Substitutions in a nanobody modelled against a YkuS family protein

Target, a YkuS family protein from Bacillota (possibly a single domain of it): MNKRVIIEDSLRNHIKFLKQSGYHIHEVDSLKNTDQLDSFDYDAIVVANSDNIPMDATSFRPGAPIVEASDKTPEEVFNILRGRY

Starting nanobody (VHH): QVQLVESGGGLVQAGGSLRLSCAASGRTDSIALVGWFRQAPGKEREIVGAILWKGGSTYYADSVRGRVTISRDYAQNTVYLQMNSLKPEDTAVYYCAAQRKGIVFNFGPDAPYVYWGQGTQVTVSS

Modelled complex:
């Protein structure tokens, strides 16, 4: 199963861990550029915290999980994304 | 636990506007987001849109995009659904619902909305 994740580029340790774990990572400098998000095929979004979510989130794929990562280790985020939380 | 109460429903002419309210009480600090849903007779319940409780980010379903606005008054623990350009097809019971803070969330209709209001009827006359 290909697992594709949009993730804020500030989350360097999380990105490294997820890439090493076999995830396909789309790094973004801002989730607020929603045209760019529409061009990606993704299964989940990892954000530092919910304050970084754009005021209009309608372009987000409904049903895609959103994970706040700032208070979680890379391993914790990995376990959440694979359903082991 | 959280209690949700909808108000503001009623009869309105096609082309008109209506604002629904969803008053939250109880452990409102445990709310992650609030969704508005509607159910017409004989149809499945469908999402209208949702709003993040703290940050205020909004999501709208395609069927209503451009005609509705969801907003939040944090001081009053109330979420609003402003509906404009109403059509007879918008006739339904409207529900607000809340997701509890947790490990993940999403804006979609299949997310775990665990608190539900009792609903308010909106009837749009032709």
């Amino acid at each position: 199963m290909n697992k594709r994740v949009i993730i804020e580029d500030s989350l360097r340790n999380h990105i490294k861990f997820l890439k090493q774990s076999g995830y396909h990572i789309h790094e973004v400098d801002s989730l607020k550029n929603t045209d760019q998000l529409d061009s990606f095929d993704y299964d989940a979004i990892v954000v530092a915290n919910s304050d970084n979510i754009p005021m209009d989130a309608t372009s987000f794929r409904p049903g895609a999980p959103i994970v706040e990562a700032s208070d979680k280790t890379p391993e914790e985020v990995f376990n959440i994304l694979r359903g082991r939380y | 636990q959280v209690q949700l109460v909808e108000s503001g429903g009623g009869l309105v002419q096609a082309g008109g506007s209506l604002r629904l309210s969803c008053a939250a009480s109880g452990r409102t600090d445990s709310i992650a987001l609030v969704g508005w849903f509607r159910q017409a007779p004989g149809k499945e319940r469908e999402i209208v849109g949702a709003i993040l409780w703290k940050g205020g980010s909004t999501y709208y379903a395609d069927s209503v995009r451009g005609r509705v606005t969801i907003s939040r008054d944090y001081a009053q623990n109330t979420v609003y659904l402003q509906m404009n350009s109403l059509k007879p097809e918008d006739t339904a019971v409207y529900y607000c619902a809340a997701q509890r803070k947790g490990i993940v969330f999403n804006f979609g209709p299949d997310a775990p909305y665990v608190y539900w209001g009792q609903g308010t009827q909106v009837t749009v006359s032709s």

The site lay mostly on the target's loop from I53 to P65 and the adjoining strand residue I66. In the nanobody's CDR2, S57 and T58 hydrogen-bonded to the loop's backbone and Y59 rested against it, while framework residues Y60 and R65 met target T58. In CDR3, I103 contacted target I80 and Y85, and F105 and F107 lay against a hydrophobic patch formed by target I53, A57, F60 and I66.

Residues are numbered sequentially along each chain, without an antibody numbering scheme, and all substitutions are in the binder. Every structure and binding outcome here was computed, and none was measured.

Candidate 1. S57R replaced a CDR2 serine that hydrogen-bonded to the backbone of target I53 and P54 and lay against M55. The effect on binding was a probable large impairment. No reliable placement on the target emerged, and the starting design was retained. A long, charged arginine presumably could not stand in for a small hydroxyl held so close to the target's main chain.

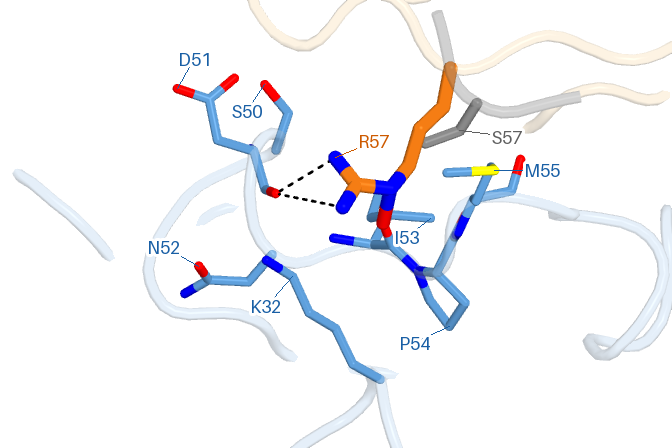
S57R near target I53, P54 and M55, with the old side chain in gray, the new one in orange and target residues in blue. These views use one predicted model apiece and draw its polar contacts as dashes; some don't hold up in repeat predictions, and the text doesn't count them.

Candidate 2. G108D changed a CDR3 glycine that only grazed target P62 and G63. This substitution was predicted to hurt binding severely. The complex could not be modelled with confidence, and the change was dropped. Glycine may matter here for its small size or backbone freedom, which its sparse contacts would not reveal.

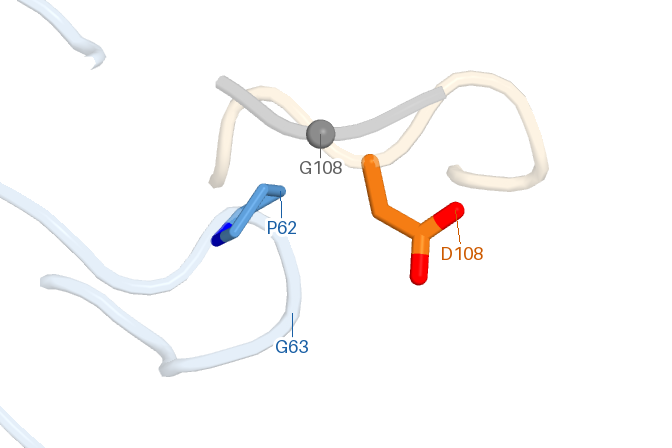
G108D beside target P62 and G63.

Candidate 3. G55T and N106K were made together, at a CDR2 glycine that brushed target M55 and a CDR3 asparagine that rested on target G63. According to the prediction, the pair made the binder better at holding the target. Binder T55 now reached target S50, and K106 lay against target P65, whose ring suits the hydrocarbon stem of a lysine. Either contact could have contributed, and both substitutions were carried forward.

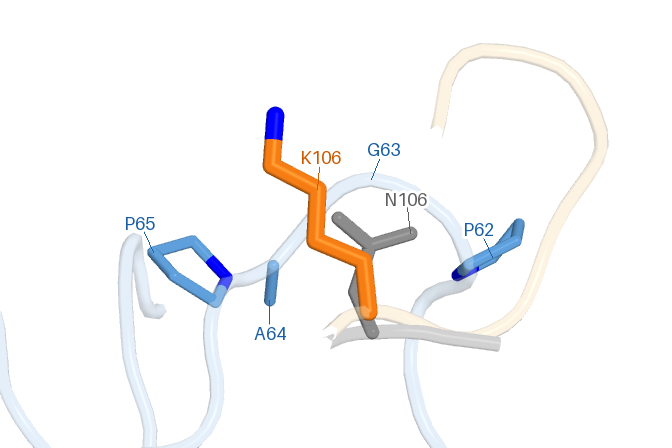
N106K with target P62, G63, A64 and P65.

Candidate 4. S57I altered the serine that, in the best design so far, hydrogen-bonded to the backbone of target P54 and touched M55. The computed verdict was a large loss. Isoleucine contacted target I53, M55, D56 and A57 but could not supply the hydrogen bond. Binder T58 lost its bonds to target M55, and binder T55 left target S50. New contacts elsewhere, including a salt bridge from binder K101 to target D51, did not compensate. The extra bulk probably displaced CDR2, and serine was kept.

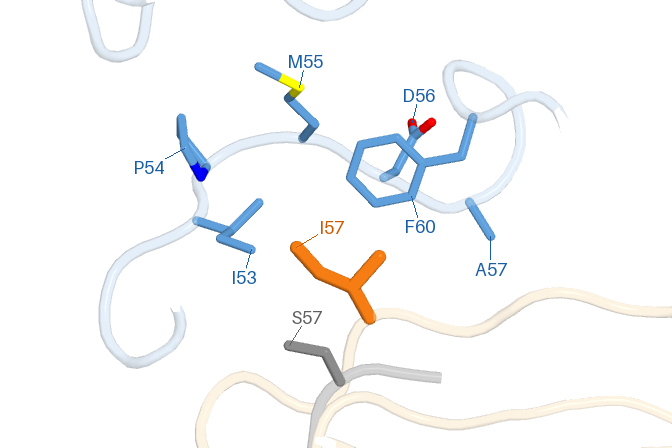
S57I with the target loop from I53 to A57.

Candidate 5. L52I and Y59I changed two CDR2 residues, a leucine in contact with target I53 and a tyrosine lying against target T58 and P62. Were the binder to take on both, the expected result would be a large loss of binding. The model gave no dependable complex, and neither change was kept. Isoleucine branches close to the backbone and might have fitted poorly at either position, but this candidate could not separate the two.

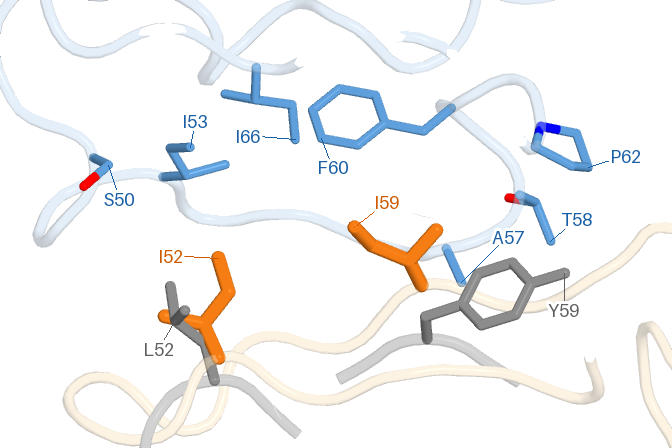
L52I and Y59I near target I53, T58 and P62.

Candidate 6. G56S added a small side chain to a CDR2 glycine that had only marginal contact with target M55. In models of the complex, the variant bound about as favorably as the best design so far. Serine likewise just skimmed M55, suggesting that it was accommodated without adding anything useful. Glycine was retained.

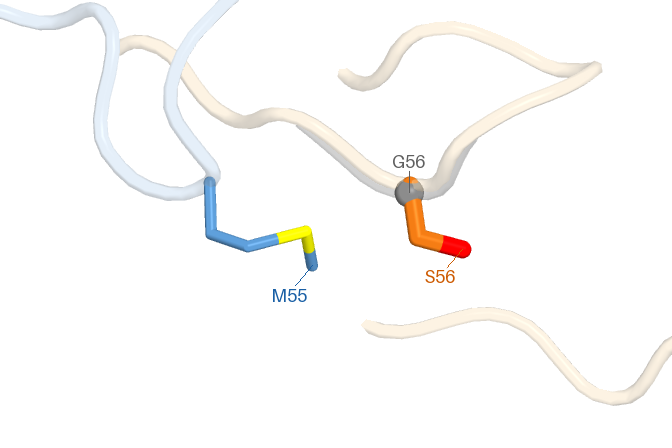
G56S beside target M55.

Candidate 7. T58I replaced the binder's CDR2 threonine, which paired backbone to backbone with target M55 and A57 and made a further hydrogen bond to the M55 backbone. The effect on binding was a probable improvement. Isoleucine kept both main-chain bonds and gave up the additional one, so the hydroxyl appeared dispensable. Its branched shape resembles that of threonine and favors an extended backbone, which may have suited the pairing, although no new contact explained the gain. T58I was carried forward.

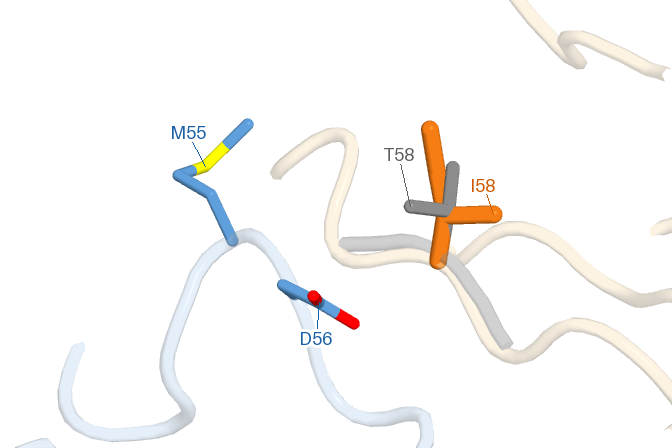
T58I with target M55 and D56.

Candidate 8. F107L and G108W altered adjacent CDR3 residues. The phenylalanine sat against target A57, F60 and I66, and the glycine by now shared a backbone hydrogen bond with target P62. Together the changes were predicted to hurt binding badly. No credible bound arrangement was found, and both were discarded. Leucine may have underfilled the hydrophobic patch, or tryptophan may have crowded the target loop.

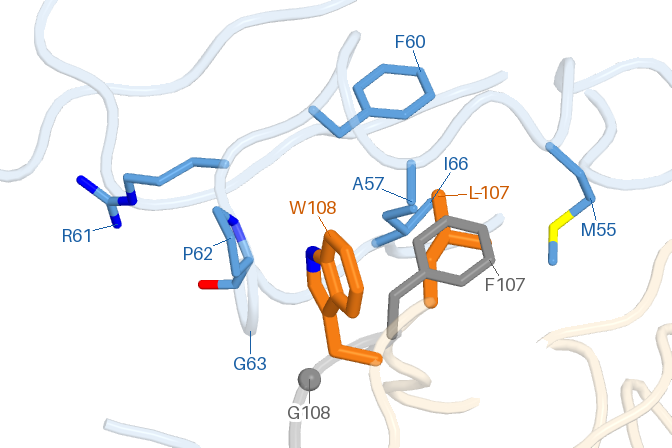
F107L and G108W with target A57, F60, P62, G63 and I66.

Candidate 9. S57V and I103F changed the serine bonded to the backbone of target I53 and P54, and the CDR3 isoleucine touching target I80 and Y85. By prediction, the binder became worse at holding the target. Valine lay against target I53, P54 and M55 without hydrogen bonds, F103 kept the same partners as isoleucine, and binder F107 lost contact with target F60. The missing hydroxyl was a plausible cause, though I103F could not be excluded. Neither was adopted.

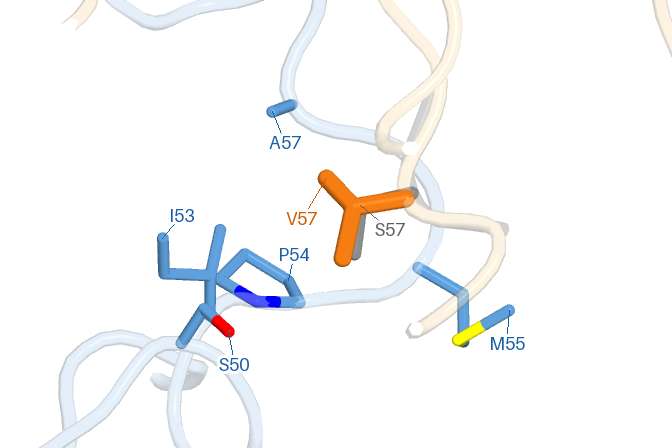
S57V with target I53, P54 and M55.

Candidate 10. V104S put a small polar residue in place of a CDR3 valine that contacted target P65, I66 and Y85. The computed verdict was a gain. Serine made only glancing contact with target P65, I66, V67 and I80, so the contacts did not account for the result. A smaller side chain possibly let its neighbors, binder I103 and F105, settle more comfortably. V104S joined the best design so far.

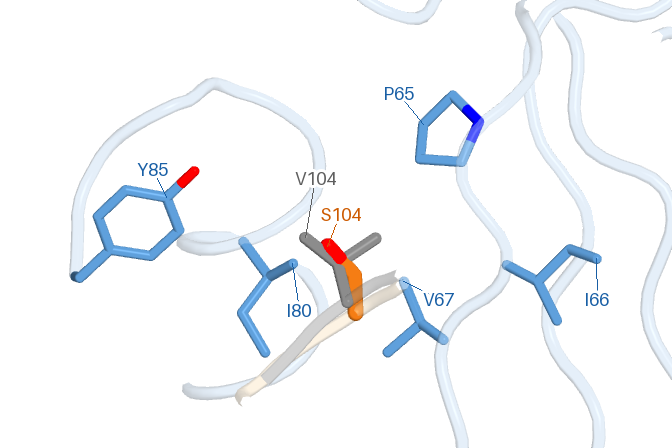
V104S with target P65, I66, V67, I80 and Y85.

Candidate 11. I58L and G108S changed two residues that bound through their main chains, I58 to target M55 and A57, and G108 to target P62. With both in place, the binder would be expected to suffer a large loss of binding. Its position on the target became uncertain, and the pair was rejected. Moving the branch point at 58 or adding a side chain at 108 could have disturbed the backbone pairing.

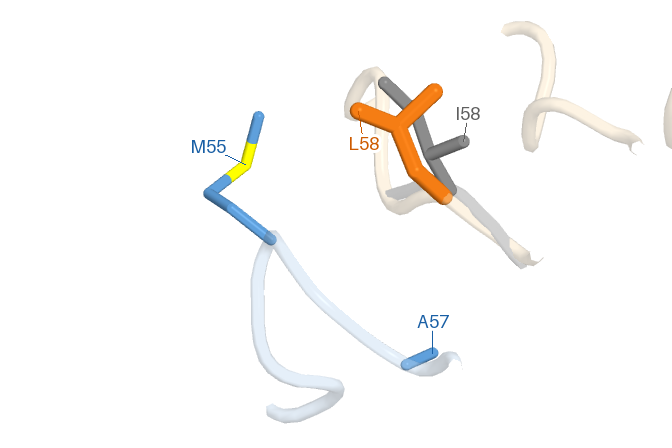
I58L near target M55 and A57, with the variant laid onto the earlier design's pose.

Candidate 12. F105Y was combined with G108S. Binder F105 lay against target I53 and I66 and shared a backbone hydrogen bond with I66, while G108 shared one with target P62. In the modelled complex, the variant bound less favorably than the best design so far. Y105 kept the old contacts and added a hydrogen bond to target E68. S108 kept its backbone bond, and both it and binder F107 gained bonds and packing with target P62, while binder K106 lost target P65. The added hydrogen bonds may not have repaid the cost of desolvating two hydroxyls or shifting CDR3. Both changes were set aside.

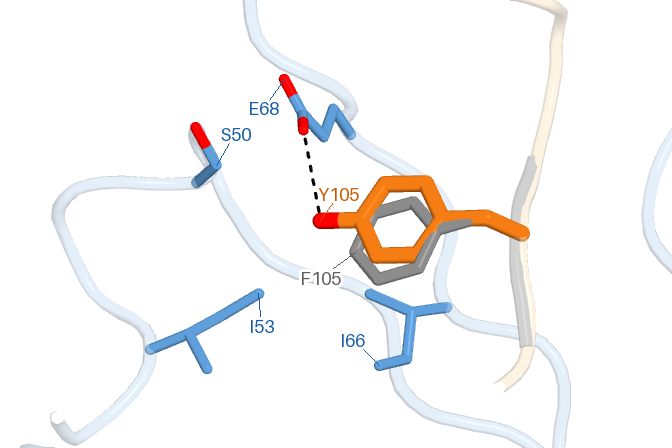
F105Y with target I53, I66 and E68.

Candidate 13. S57L exchanged the serine that bonded to target I53 and P54 and touched M55 for a leucine. The effect on binding was a probable large impairment. No trustworthy complex was obtained, and serine stayed. Like isoleucine and valine, leucine is larger than serine and has no side-chain donor for the target's backbone, which likely outweighed any hydrophobic contact it offered.

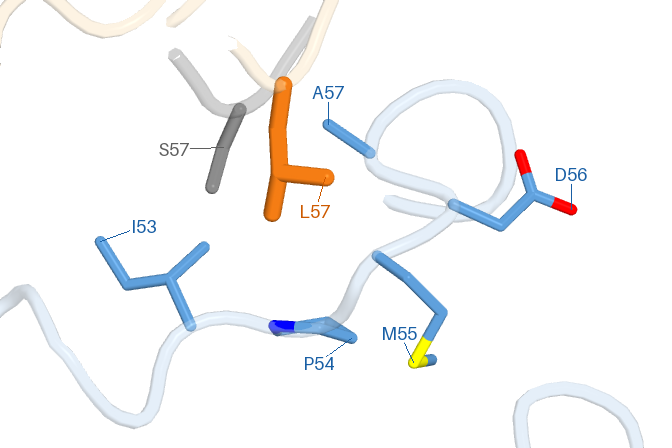
S57L with the target loop from I53 to A57.

Candidate 14. K106M and G108M introduced two methionines into CDR3, replacing the lysine against target G63 and P65 and the glycine bonded to target P62. The pair was predicted to weaken binding greatly. The binder could not be placed reliably, and neither substitution was kept. The result resembled earlier losses involving position 108, so it said little about methionine at 106.

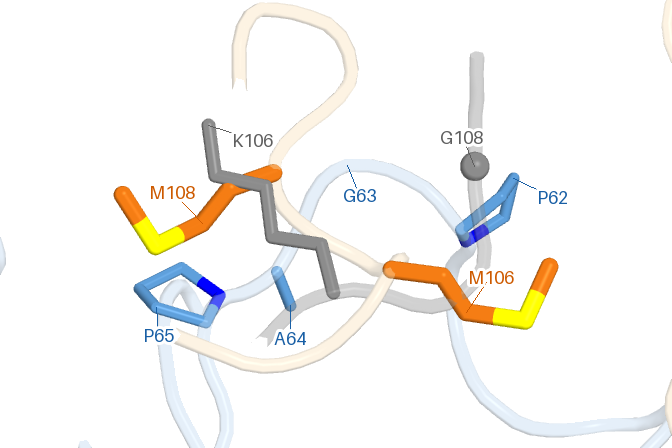
K106M and G108M near target P62 to P65, with the variant laid onto the earlier design's pose.

Candidate 15. F105M and G108N replaced the aromatic ring against target I53 and I66 and the glycine paired with target P62. According to the prediction, they left the binder far worse at holding the target. The model settled on no convincing arrangement, and both were dropped. Flexible methionine may have covered the two isoleucines less well than a flat ring, but the loss of glycine was an equally plausible cause.

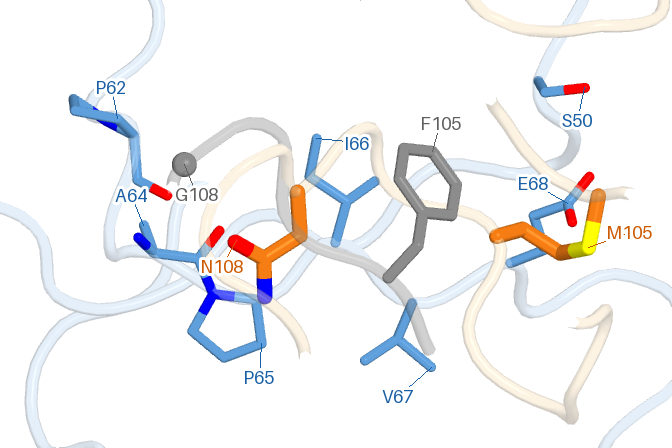
F105M and G108N near target P62, P65 and I66, with the variant laid onto the earlier design's pose.

Candidate 16. Y59F removed the hydroxyl from the CDR2 tyrosine resting on target T58 and P62. The computed verdict was neutral. Phenylalanine made the same two contacts, implying that the ring did the work and the hydroxyl contributed little. Tyrosine remained in the best design so far.

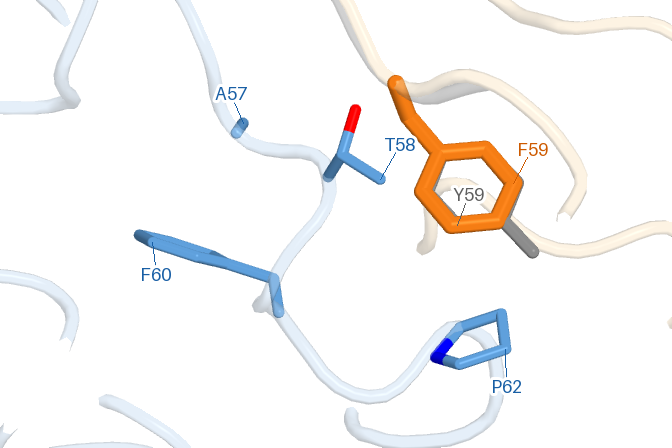
Y59F with target T58, F60 and P62.

Candidate 17. S57N substituted a larger polar residue for the serine that bonded to target I53 and P54 and lay against M55. Were the binder to adopt it, the predicted result would be a large loss of binding. Asparagine kept only the bond to P54. Binder I58 lost both backbone bonds to target M55 and A57, and binder T55 left target S50. New contacts with target S50, D51 and K72 elsewhere on the binder pointed to a shifted pose. Hydrogen bonding alone was apparently insufficient, and position 57 also seemed to require small size. Serine was retained.

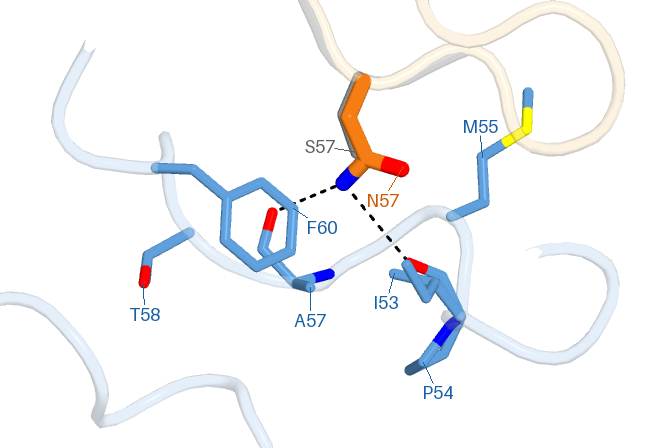
S57N with target I53, P54, M55 and A57, with the old binder laid onto the new pose.

Candidate 18. Y59I, this time alone, replaced the ring lying against target T58 and P62. In models of the complex, the variant bound far less favorably than the best design so far. Isoleucine touched target A57 and T58 but no longer reached P62. In CDR3, K106 lost target G63 and F107 lost target F60. Since phenylalanine had been tolerated, an aromatic ring here probably helped hold the target loop against CDR3. The substitution was not kept.

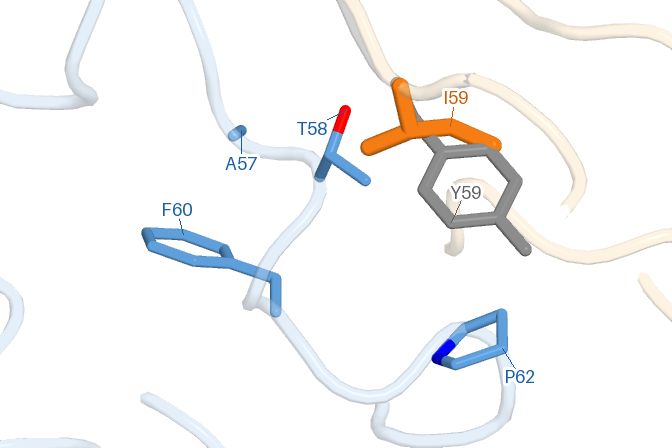
Y59I with target A57, T58, F60 and P62.

The best design overall was candidate 10, which carried G55T, T58I, V104S and N106K. Its interface was modelled with confidence, and it was predicted to bind far better than the starting nanobody.

Final sequence: QVQLVESGGGLVQAGGSLRLSCAASGRTDSIALVGWFRQAPGKEREIVGAILWKTGSIYYADSVRGRVTISRDYAQNTVYLQMNSLKPEDTAVYYCAAQRKGISFKFGPDAPYVYWGQGTQVTVSS

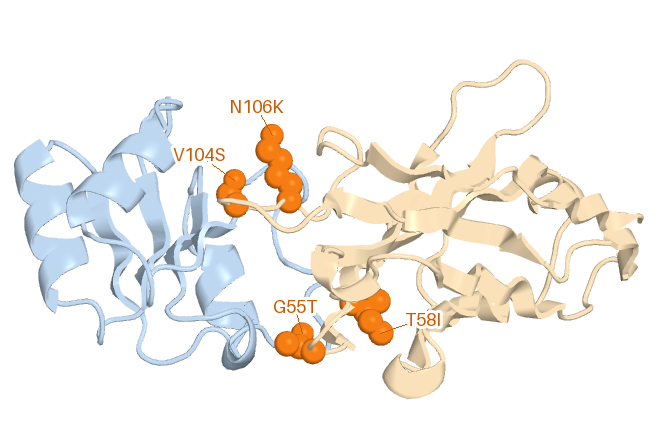
The whole final complex, with the target in pale blue, the binder in pale orange and the side chains that differ from the start as orange spheres.

For this target, the predictions favored a binder that paired closely with exposed loop backbone and covered the neighboring hydrophobic surface. In CDR2, they favored a small hydrogen-bonding serine at 57 for target I53 and P54, isoleucine over threonine at 58 for main-chain pairing with target M55 and A57, and an aromatic ring at 59 for target T58 and P62. T55, against target S50 and D51, and K106, against target G63 and P65, were supported only as a pair.

In CDR3, the favored design kept I103 against target I80 and Y85, and phenylalanines at 105 and 107 over target I53, A57, F60 and I66, although none of the three was varied alone. Serine was preferred to valine at 104. Glycine was the safest choice at 108, beside target P62, since every candidate that replaced it fared worse, though only aspartate was tested in isolation.

The predictions argued against any larger residue tried at 57, loss of the ring at 59, and a side chain at 108. They also gave no reason to pursue extra hydrogen bonds or salt bridges at the expense of the existing backbone pairing and packing.